Q: What is the target, and how does the starting design sit on it?

A: The target is a bacterial carrier domain-containing protein, possibly just one domain of it, and the binder is a nanobody. Every structure and outcome here is a computed prediction, with no binding measurements behind it.

Q: Here are the sequences, each numbered sequentially rather than by an antibody scheme.

Target: MSNSADRLRQAADSEDEIEHVILGHIKADFVADAACELHPETSLEGVVDSTAIMELVVWIEGVFGFTVELDDITPDNFGSVRQLARWIARNTNRKGC

Starting nanobody: QVQLQESGGGLVQPGGSLRLSCAASGSGFSIAPAGWYRQDPGKGRELVALIPSPRRIEYAGSVKGRFTISRDNAKNTVYLEMSSLKPEDTAVYYCNAKVFPKLFTREEFWGQGTQVTVSS

Co-folded model of the target and the binder:
């Protein structure tokens, strides 16, 4: 019982930490002019453009240590900072091979 | 929109070397996934070398160790340095790029091709 609850809590904590790191990076490097409008649930489609997306991918791969495929860049995974953080957490905790 | 132009092809003897260039015009190319393909008469295009992301490079097994793909973002140009060329490398070589007009949209562009002929 408690081990399962603890695992769920730890996963949520990891997602929150990832979310904070991503939010800070995007605000600093991609959206300085609009940083006051960026929240975890804000759509990234108006924030990350064609020149920024691959730079963001490189940063993710370097910081979080896994490979991002083109097919991973989807609305479910990259739609917001919150969604991106959840996706990254799944890939750092569960992705094998 | 992106337009791709290949150059550097030609006739070369076996064992020789060539450097192909793919110059791009348009926005978004400098970090776009890009690569080289080749096509024999009567066959489809086959992958030669690919930069699928800024830090990754992939080669077809038949060219690994002999060909080197690289990118110069300042010149918006992708290169294929070919060495130890063999008659079976004879083909039309095409540059390919994928760009992101929007975050979740892909567009694919091809050059018009450059002929490489390896013959004694």
């Amino acid at each position: 019982m408690s081990n399962s609850a603890d695992r769920l809590r730890q996963a949520a904590d990891s997602e929150d930490e990832i979310e904070h790191v991503i939010l800070g990076h995007i605000k600093a490097d991609f959206v300085a002019d609009a940083a006051c409008e960026l929240h975890p649930e804000t759509s990234l489609e108006g924030v990350v453009d064609s020149t920024a997306i691959m730079e963001l991918v490189v940063w993710i791969e370097g910081v979080f240590g896994f490979t991002v495929e083109l097919d991973d860049i989807t609305p479910d995974n990259f739609g917001s900072v919150r969604q991106l953080a959840r996706w990254i957490a799944r890939n750092t905790n569960r992705k094998g091979c | 929109q992106v337009q791709l132009q290949e150059s550097g092809g030609g006739l070369v003897q076996p064992g020789g070397s060539l450097r192909l260039s793919c110059a791009a015009s348009g926005s978004g190319f400098s970090i776009a996934p890009a690569g080289w393909y080749r096509q024999d008469p009567g066959k489809g295009r086959e992958l030669v070398a690919l930069i699928p992301s800024p830090r990754r490079i992939e080669y077809a097994g038949s060219v690994k160790g002999r060909f080197t793909i690289s990118r110069d973002n300042a010149k918006n140009t992708v290169y294929l340095e070919m060495s130890s060329l063999k008659p079976e490398d004879t083909a039309v070589y095409y540059c390919n790029a994928k760009v992101f007009p929007k975050l979740f949209t892909r567009e694919e562009f091809w050059g018009q091709g450059t002929q490489v002929t390896v013959s004694s």

Which residues meet?

A: In the nanobody's CDR3, Phe100, Leu103 and Phe104 cover a largely hydrophobic target surface that includes Leu44, Ile53, Ile73 and Phe78. CDR1 rests against target Thr51, Met54 and Leu70, and CDR2 against target Met54, Val58 and Thr67.

Q: What does the substitution P33F do in CDR1?

A: Predicted affinity is essentially unchanged. The ring lies against target Leu70, as proline does. Elsewhere, binder Ala32 gains target Met54 while binder Phe100 loses Ser50, so gains and losses may cancel.

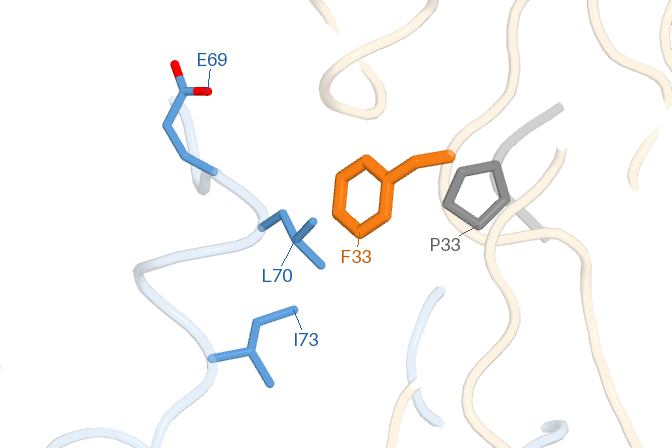
P33F near target Glu69, Leu70 and Ile73, with the old side chain gray, the new one orange and target residues blue. In every panel, a dashed line is a polar contact in that particular model; a bond that most other predictions lack is treated as absent in the text.

Q: And P33T?

A: It is predicted to strengthen binding and becomes the baseline. Threonine keeps the contact with target Leu70, and binder Arg55 leaves target Val58. Neither explains the gain.

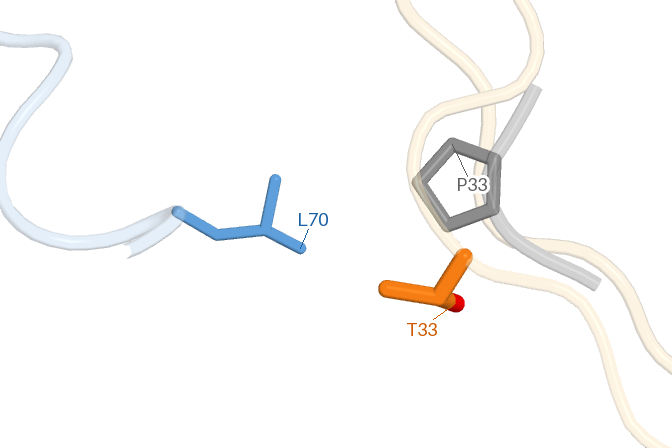
P33T beside target Leu70.

Q: What about R56F in CDR2?

A: Predicted affinity falls sharply, and the mutant has no reliable pose. In the baseline, Arg56 lies against target Thr67 and forms a salt bridge with Glu69. A neutral ring cannot pair with that acid, which probably accounts for the loss.

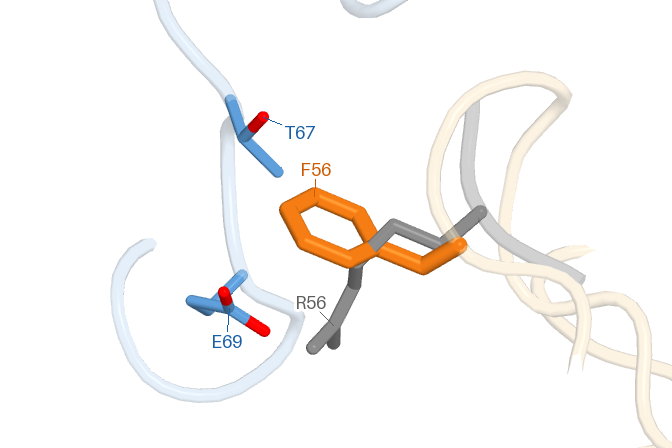
R56F laid onto the earlier pose, with target Thr67 and Glu69.

Q: How does F104T fare in CDR3?

A: It is expected to hurt badly, leaving the binder's placement uncertain. Phe104 spans target Glu45, Ile73, Thr74, Pro75 and Phe78, and small, polar threonine presumably cannot cover so broad a patch.

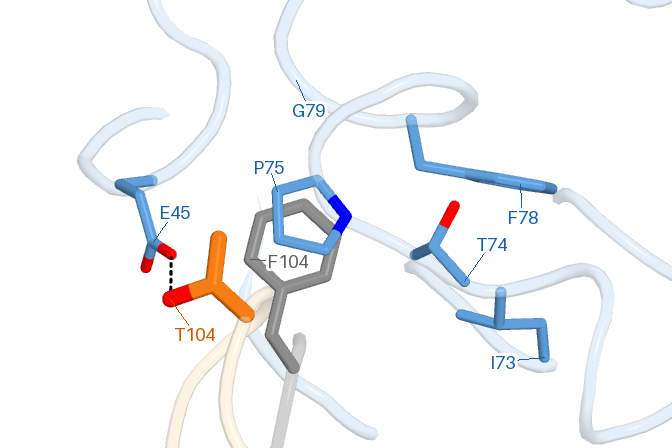
F104T with target Glu45, Ile73, Pro75 and Phe78.

Q: What if G28N in CDR1 joins P101L in CDR3?

A: Predicted affinity rises, and both enter the baseline. Asn28 keeps glycine's backbone hydrogen bond to target Ser50, which Leu101, like proline, only grazes. Binder Ser30 gains target Thr51, while binder Arg106 loses a hydrogen bond to the Ile73 backbone. The cause is unclear, and neither substitution can be credited alone.

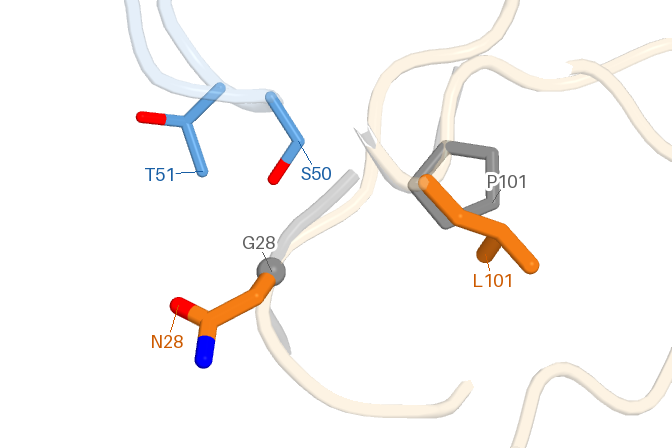
G28N and P101L near target Ser50 and Thr51.

Q: How do F29H, L103I and R106K work together?

A: They are predicted to weaken binding. His29 still hydrogen-bonds to target Ser50, but binder Asn28 no longer does. Ile103 trades target Leu44 for Val48, and Lys106 touches target Leu70 without arginine's hydrogen bond to its backbone. Any of these changes could be responsible.

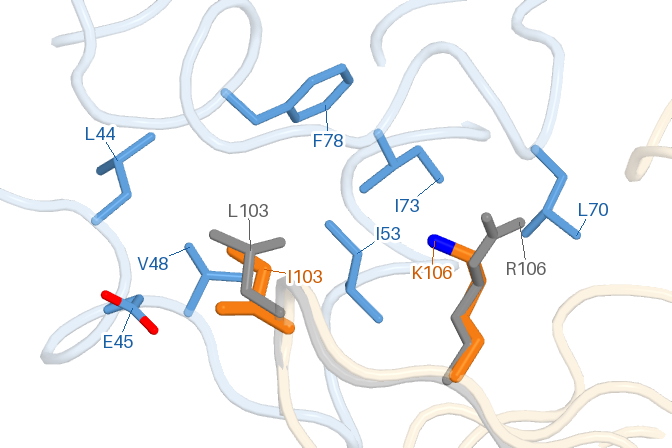
L103I and R106K with target Leu44, Val48, Ile53 and Leu70.

Q: What follows from N28Q?

A: Predicted affinity holds steady, so Asn28 stays. The hydrogen bond to target Ser50 persists, and because it comes from the binder's backbone, side-chain length probably matters little.

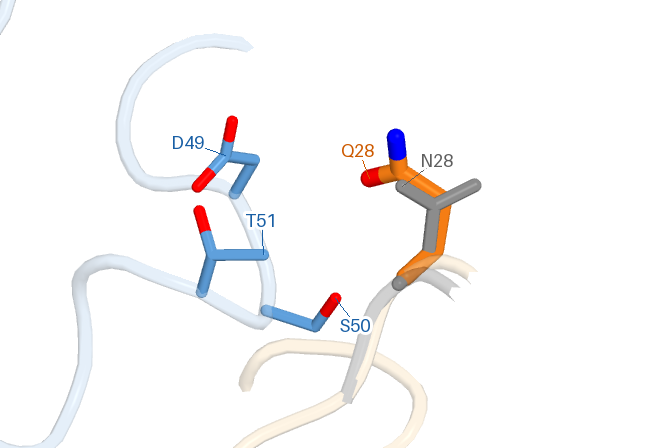
N28Q near target Asp49, Ser50 and Thr51.

Q: And F104V?

A: It is predicted to weaken binding greatly, with no trustworthy pose. Phe104 here stretches from target Glu45 across Ile73 to Phe78 and Gly79. Valine is hydrophobic yet fares like threonine, suggesting that the site needs the ring's size or shape.

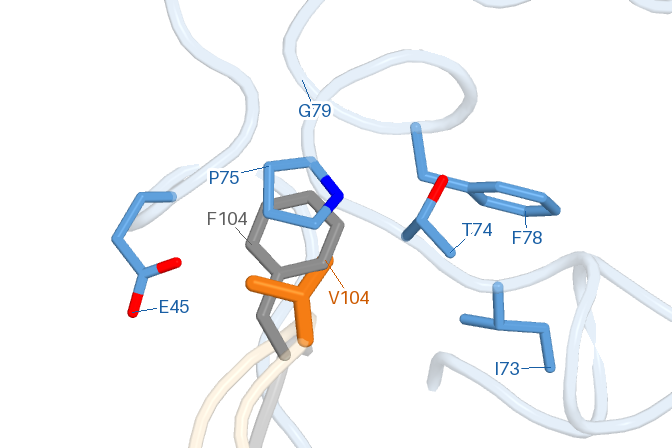
F104V with target Glu45, Ile73, Phe78 and Gly79.

Q: What happens with L103S?

A: Predicted affinity falls steeply, and the mutant cannot be placed with confidence. Leu103 nestles against target Leu44, Glu45 and Ile53. Short, polar serine would likely leave that nonpolar surface uncovered.

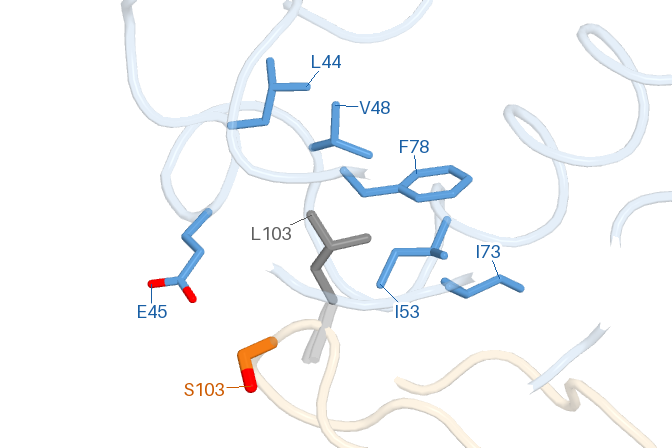
L103S with target Leu44, Glu45, Val48 and Ile53.

Q: What about P52K, S53L and P54A, all in CDR2?

A: The combination is expected to help and becomes the baseline. Binder Ser53 only brushes target Thr67 and Val68, whereas Leu53 settles against Met54, Val57, Val68, Glu69 and Leu70. Binder Lys52 just reaches target Glu69, where proline has no lasting contact, and Ala54 sits more loosely than proline on target Met54, Val58 and Glu61. The leucine's hydrophobic packing is a plausible cause, though no mutant isolates it.

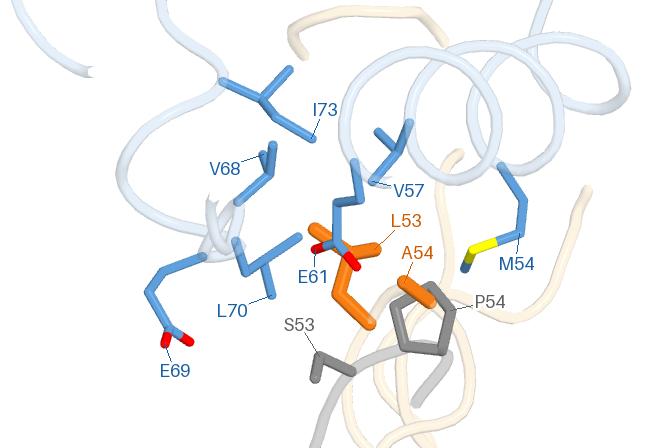
S53L and P54A with target Met54, Val57, Val68 and Leu70.

Q: Does N28G change anything?

A: It is expected to make little difference, and the baseline keeps asparagine. Both residues only skim target Ser50 in this pose, which fits a tolerant position at the interface's edge.

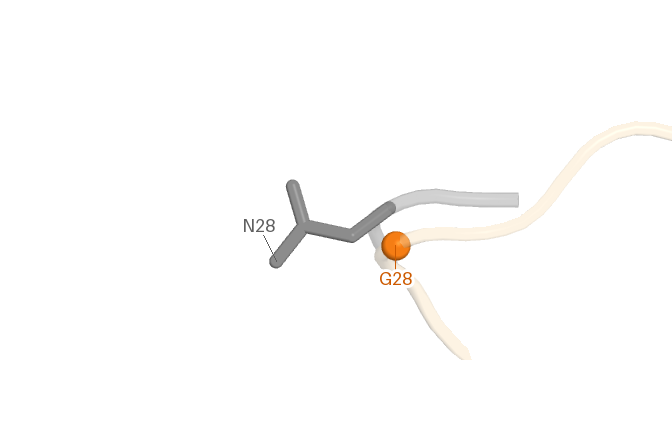
N28G, with no target residue close enough to be drawn.

Q: How about F100L in CDR3?

A: Predicted affinity stays about level, so Phe100 remains. The ring contacts target Ser50, Ile53, Leu70 and Ile73, while leucine keeps Leu70 and adds Met54. Binder Ser30 gains hydrogen bonds to target Ser50 and the Thr51 backbone, perhaps offsetting the smaller footprint.

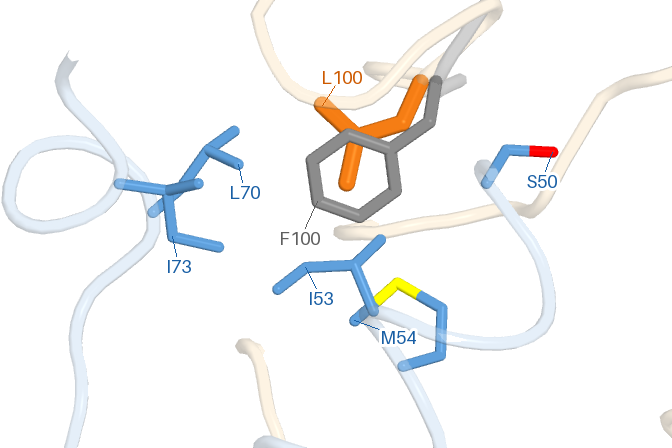
F100L with target Ser50, Ile53, Met54, Leu70 and Ile73.

Q: What comes of L101F, L103R and F104Q?

A: Together they are expected to hurt severely, and no dependable pose emerges. Leu101 has only a glancing contact with target Ser50, but Leu103 and Phe104 cover the patch around target Leu44, Val48, Ile53 and Phe78. Putting charged and polar groups there is the likeliest problem, although the effects cannot be separated.

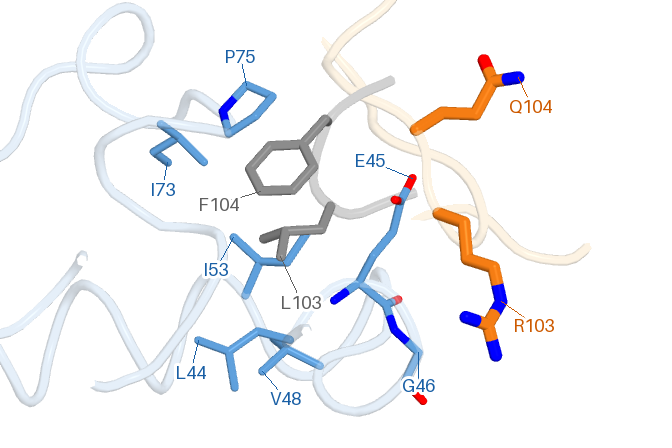
F104Q and L103R laid onto the earlier pose, with target Leu44, Ile53, Ile73 and Pro75.

Q: And A32M in CDR1?

A: Predicted affinity falls a long way. Alanine lightly touches target Met54 and Leu70, and methionine presses against Leu70. Meanwhile binder Leu53 loses target Val68 and Glu69, and binder Arg56 loses Thr67, so the added bulk may push CDR2 out of place.

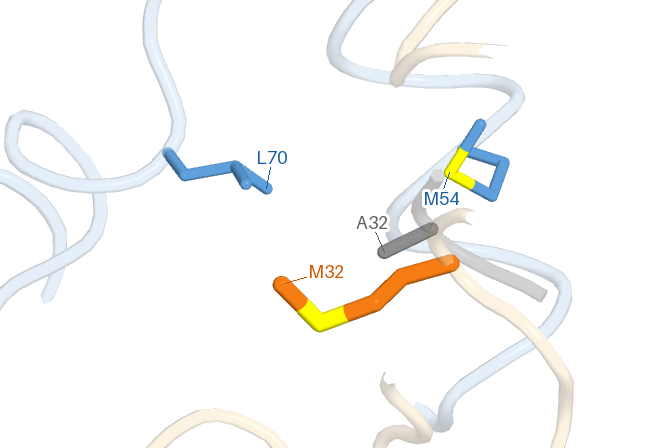
A32M beside target Met54 and Leu70.

Q: What does L103G do?

A: This substitution is predicted to weaken binding drastically. Leucine contacts target Leu44, Glu45, Val48 and Ile53, while glycine scarcely reaches Glu45. Binder Phe104 picks up target Ile53, apparently without making up the loss. As with serine, the missing hydrophobic bulk seems decisive.

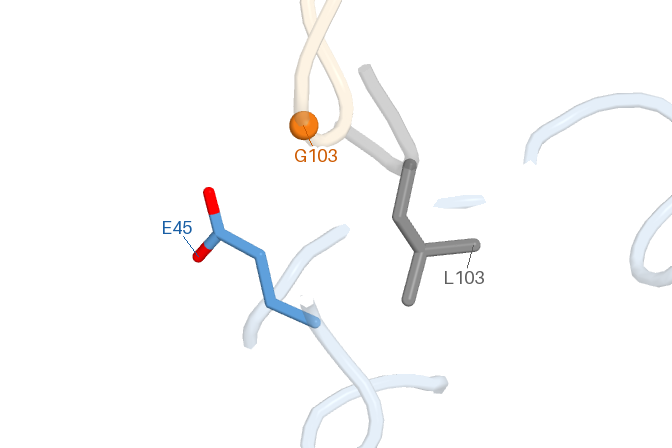
L103G near target Glu45, with the old binder laid onto the new pose.

Q: What about R55D in CDR2?

A: Predicted affinity rises, and Asp55 joins the baseline. Neither arginine nor aspartate holds a stable contact with the target here. Binder Ser30 gains target Ser50 and binder Phe100 gains Met54, so the effect may be indirect, but the contacts do not show how it arises.

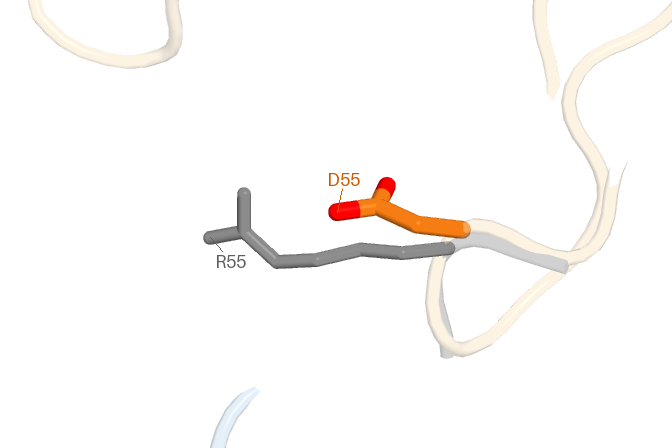
R55D, with no target residue near enough to be drawn.

Q: How do F100I, L103G and F104L fare together?

A: They are expected to hurt greatly. Ile100 keeps most of the ring's contacts but loses target Ile53. Gly103 gives up target Leu44, Val48 and Ile53, and Leu104 retains only Thr74, Pro75 and Phe78. L103G alone causes a large predicted loss, so the other substitutions' share is unknown.

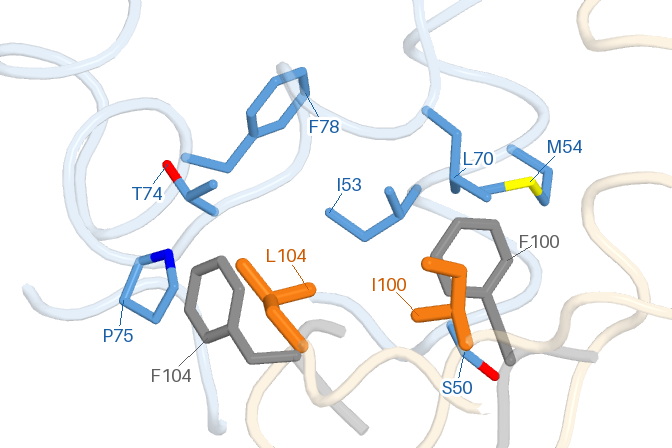
F104L and F100I with target Ser50, Met54, Leu70, Pro75 and Phe78.

Q: Which design comes out best?

A: The one carrying G28N, P33T, P52K, S53L, P54A, R55D and P101L. Its predicted binding is far stronger than the starting design's, and its interface is modelled with confidence.

Final nanobody: QVQLQESGGGLVQPGGSLRLSCAASGSNFSIATAGWYRQDPGKGRELVALIKLADRIEYAGSVKGRFTISRDNAKNTVYLEMSSLKPEDTAVYYCNAKVFLKLFTREEFWGQGTQVTVSS

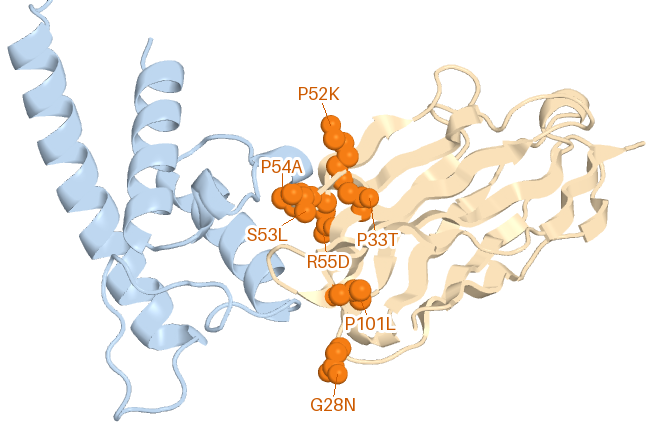
The whole final complex, with the target pale blue, the binder pale orange and side chains that differ from the start as orange spheres.

Q: What does this target want from a binder?

A: The predictions favor a hydrophobic CDR3, with a large ring at 104 over target Ile73, Pro75 and Phe78, and leucine at 103 against target Leu44, Val48 and Ile53. Position 100, near target Met54 and Leu70, accepts phenylalanine or leucine.

In CDR2 they favor Arg56, whose positive charge pairs with target Glu61 and Glu69 in the final model. Binder Lys52 also pairs with Glu69, and Leu53 covers target Met54, Val57 and Leu70, though these two are only assessed together with Ala54. Binder Ser30 and Arg106 add hydrogen bonds to the target's backbone. Threonine at 33 and aspartate at 55 are favored for unclear reasons, while position 28 is tolerant.

The predictions argue against small or polar side chains at binder positions 103 and 104, a neutral ring in place of Arg56, and added bulk at 32.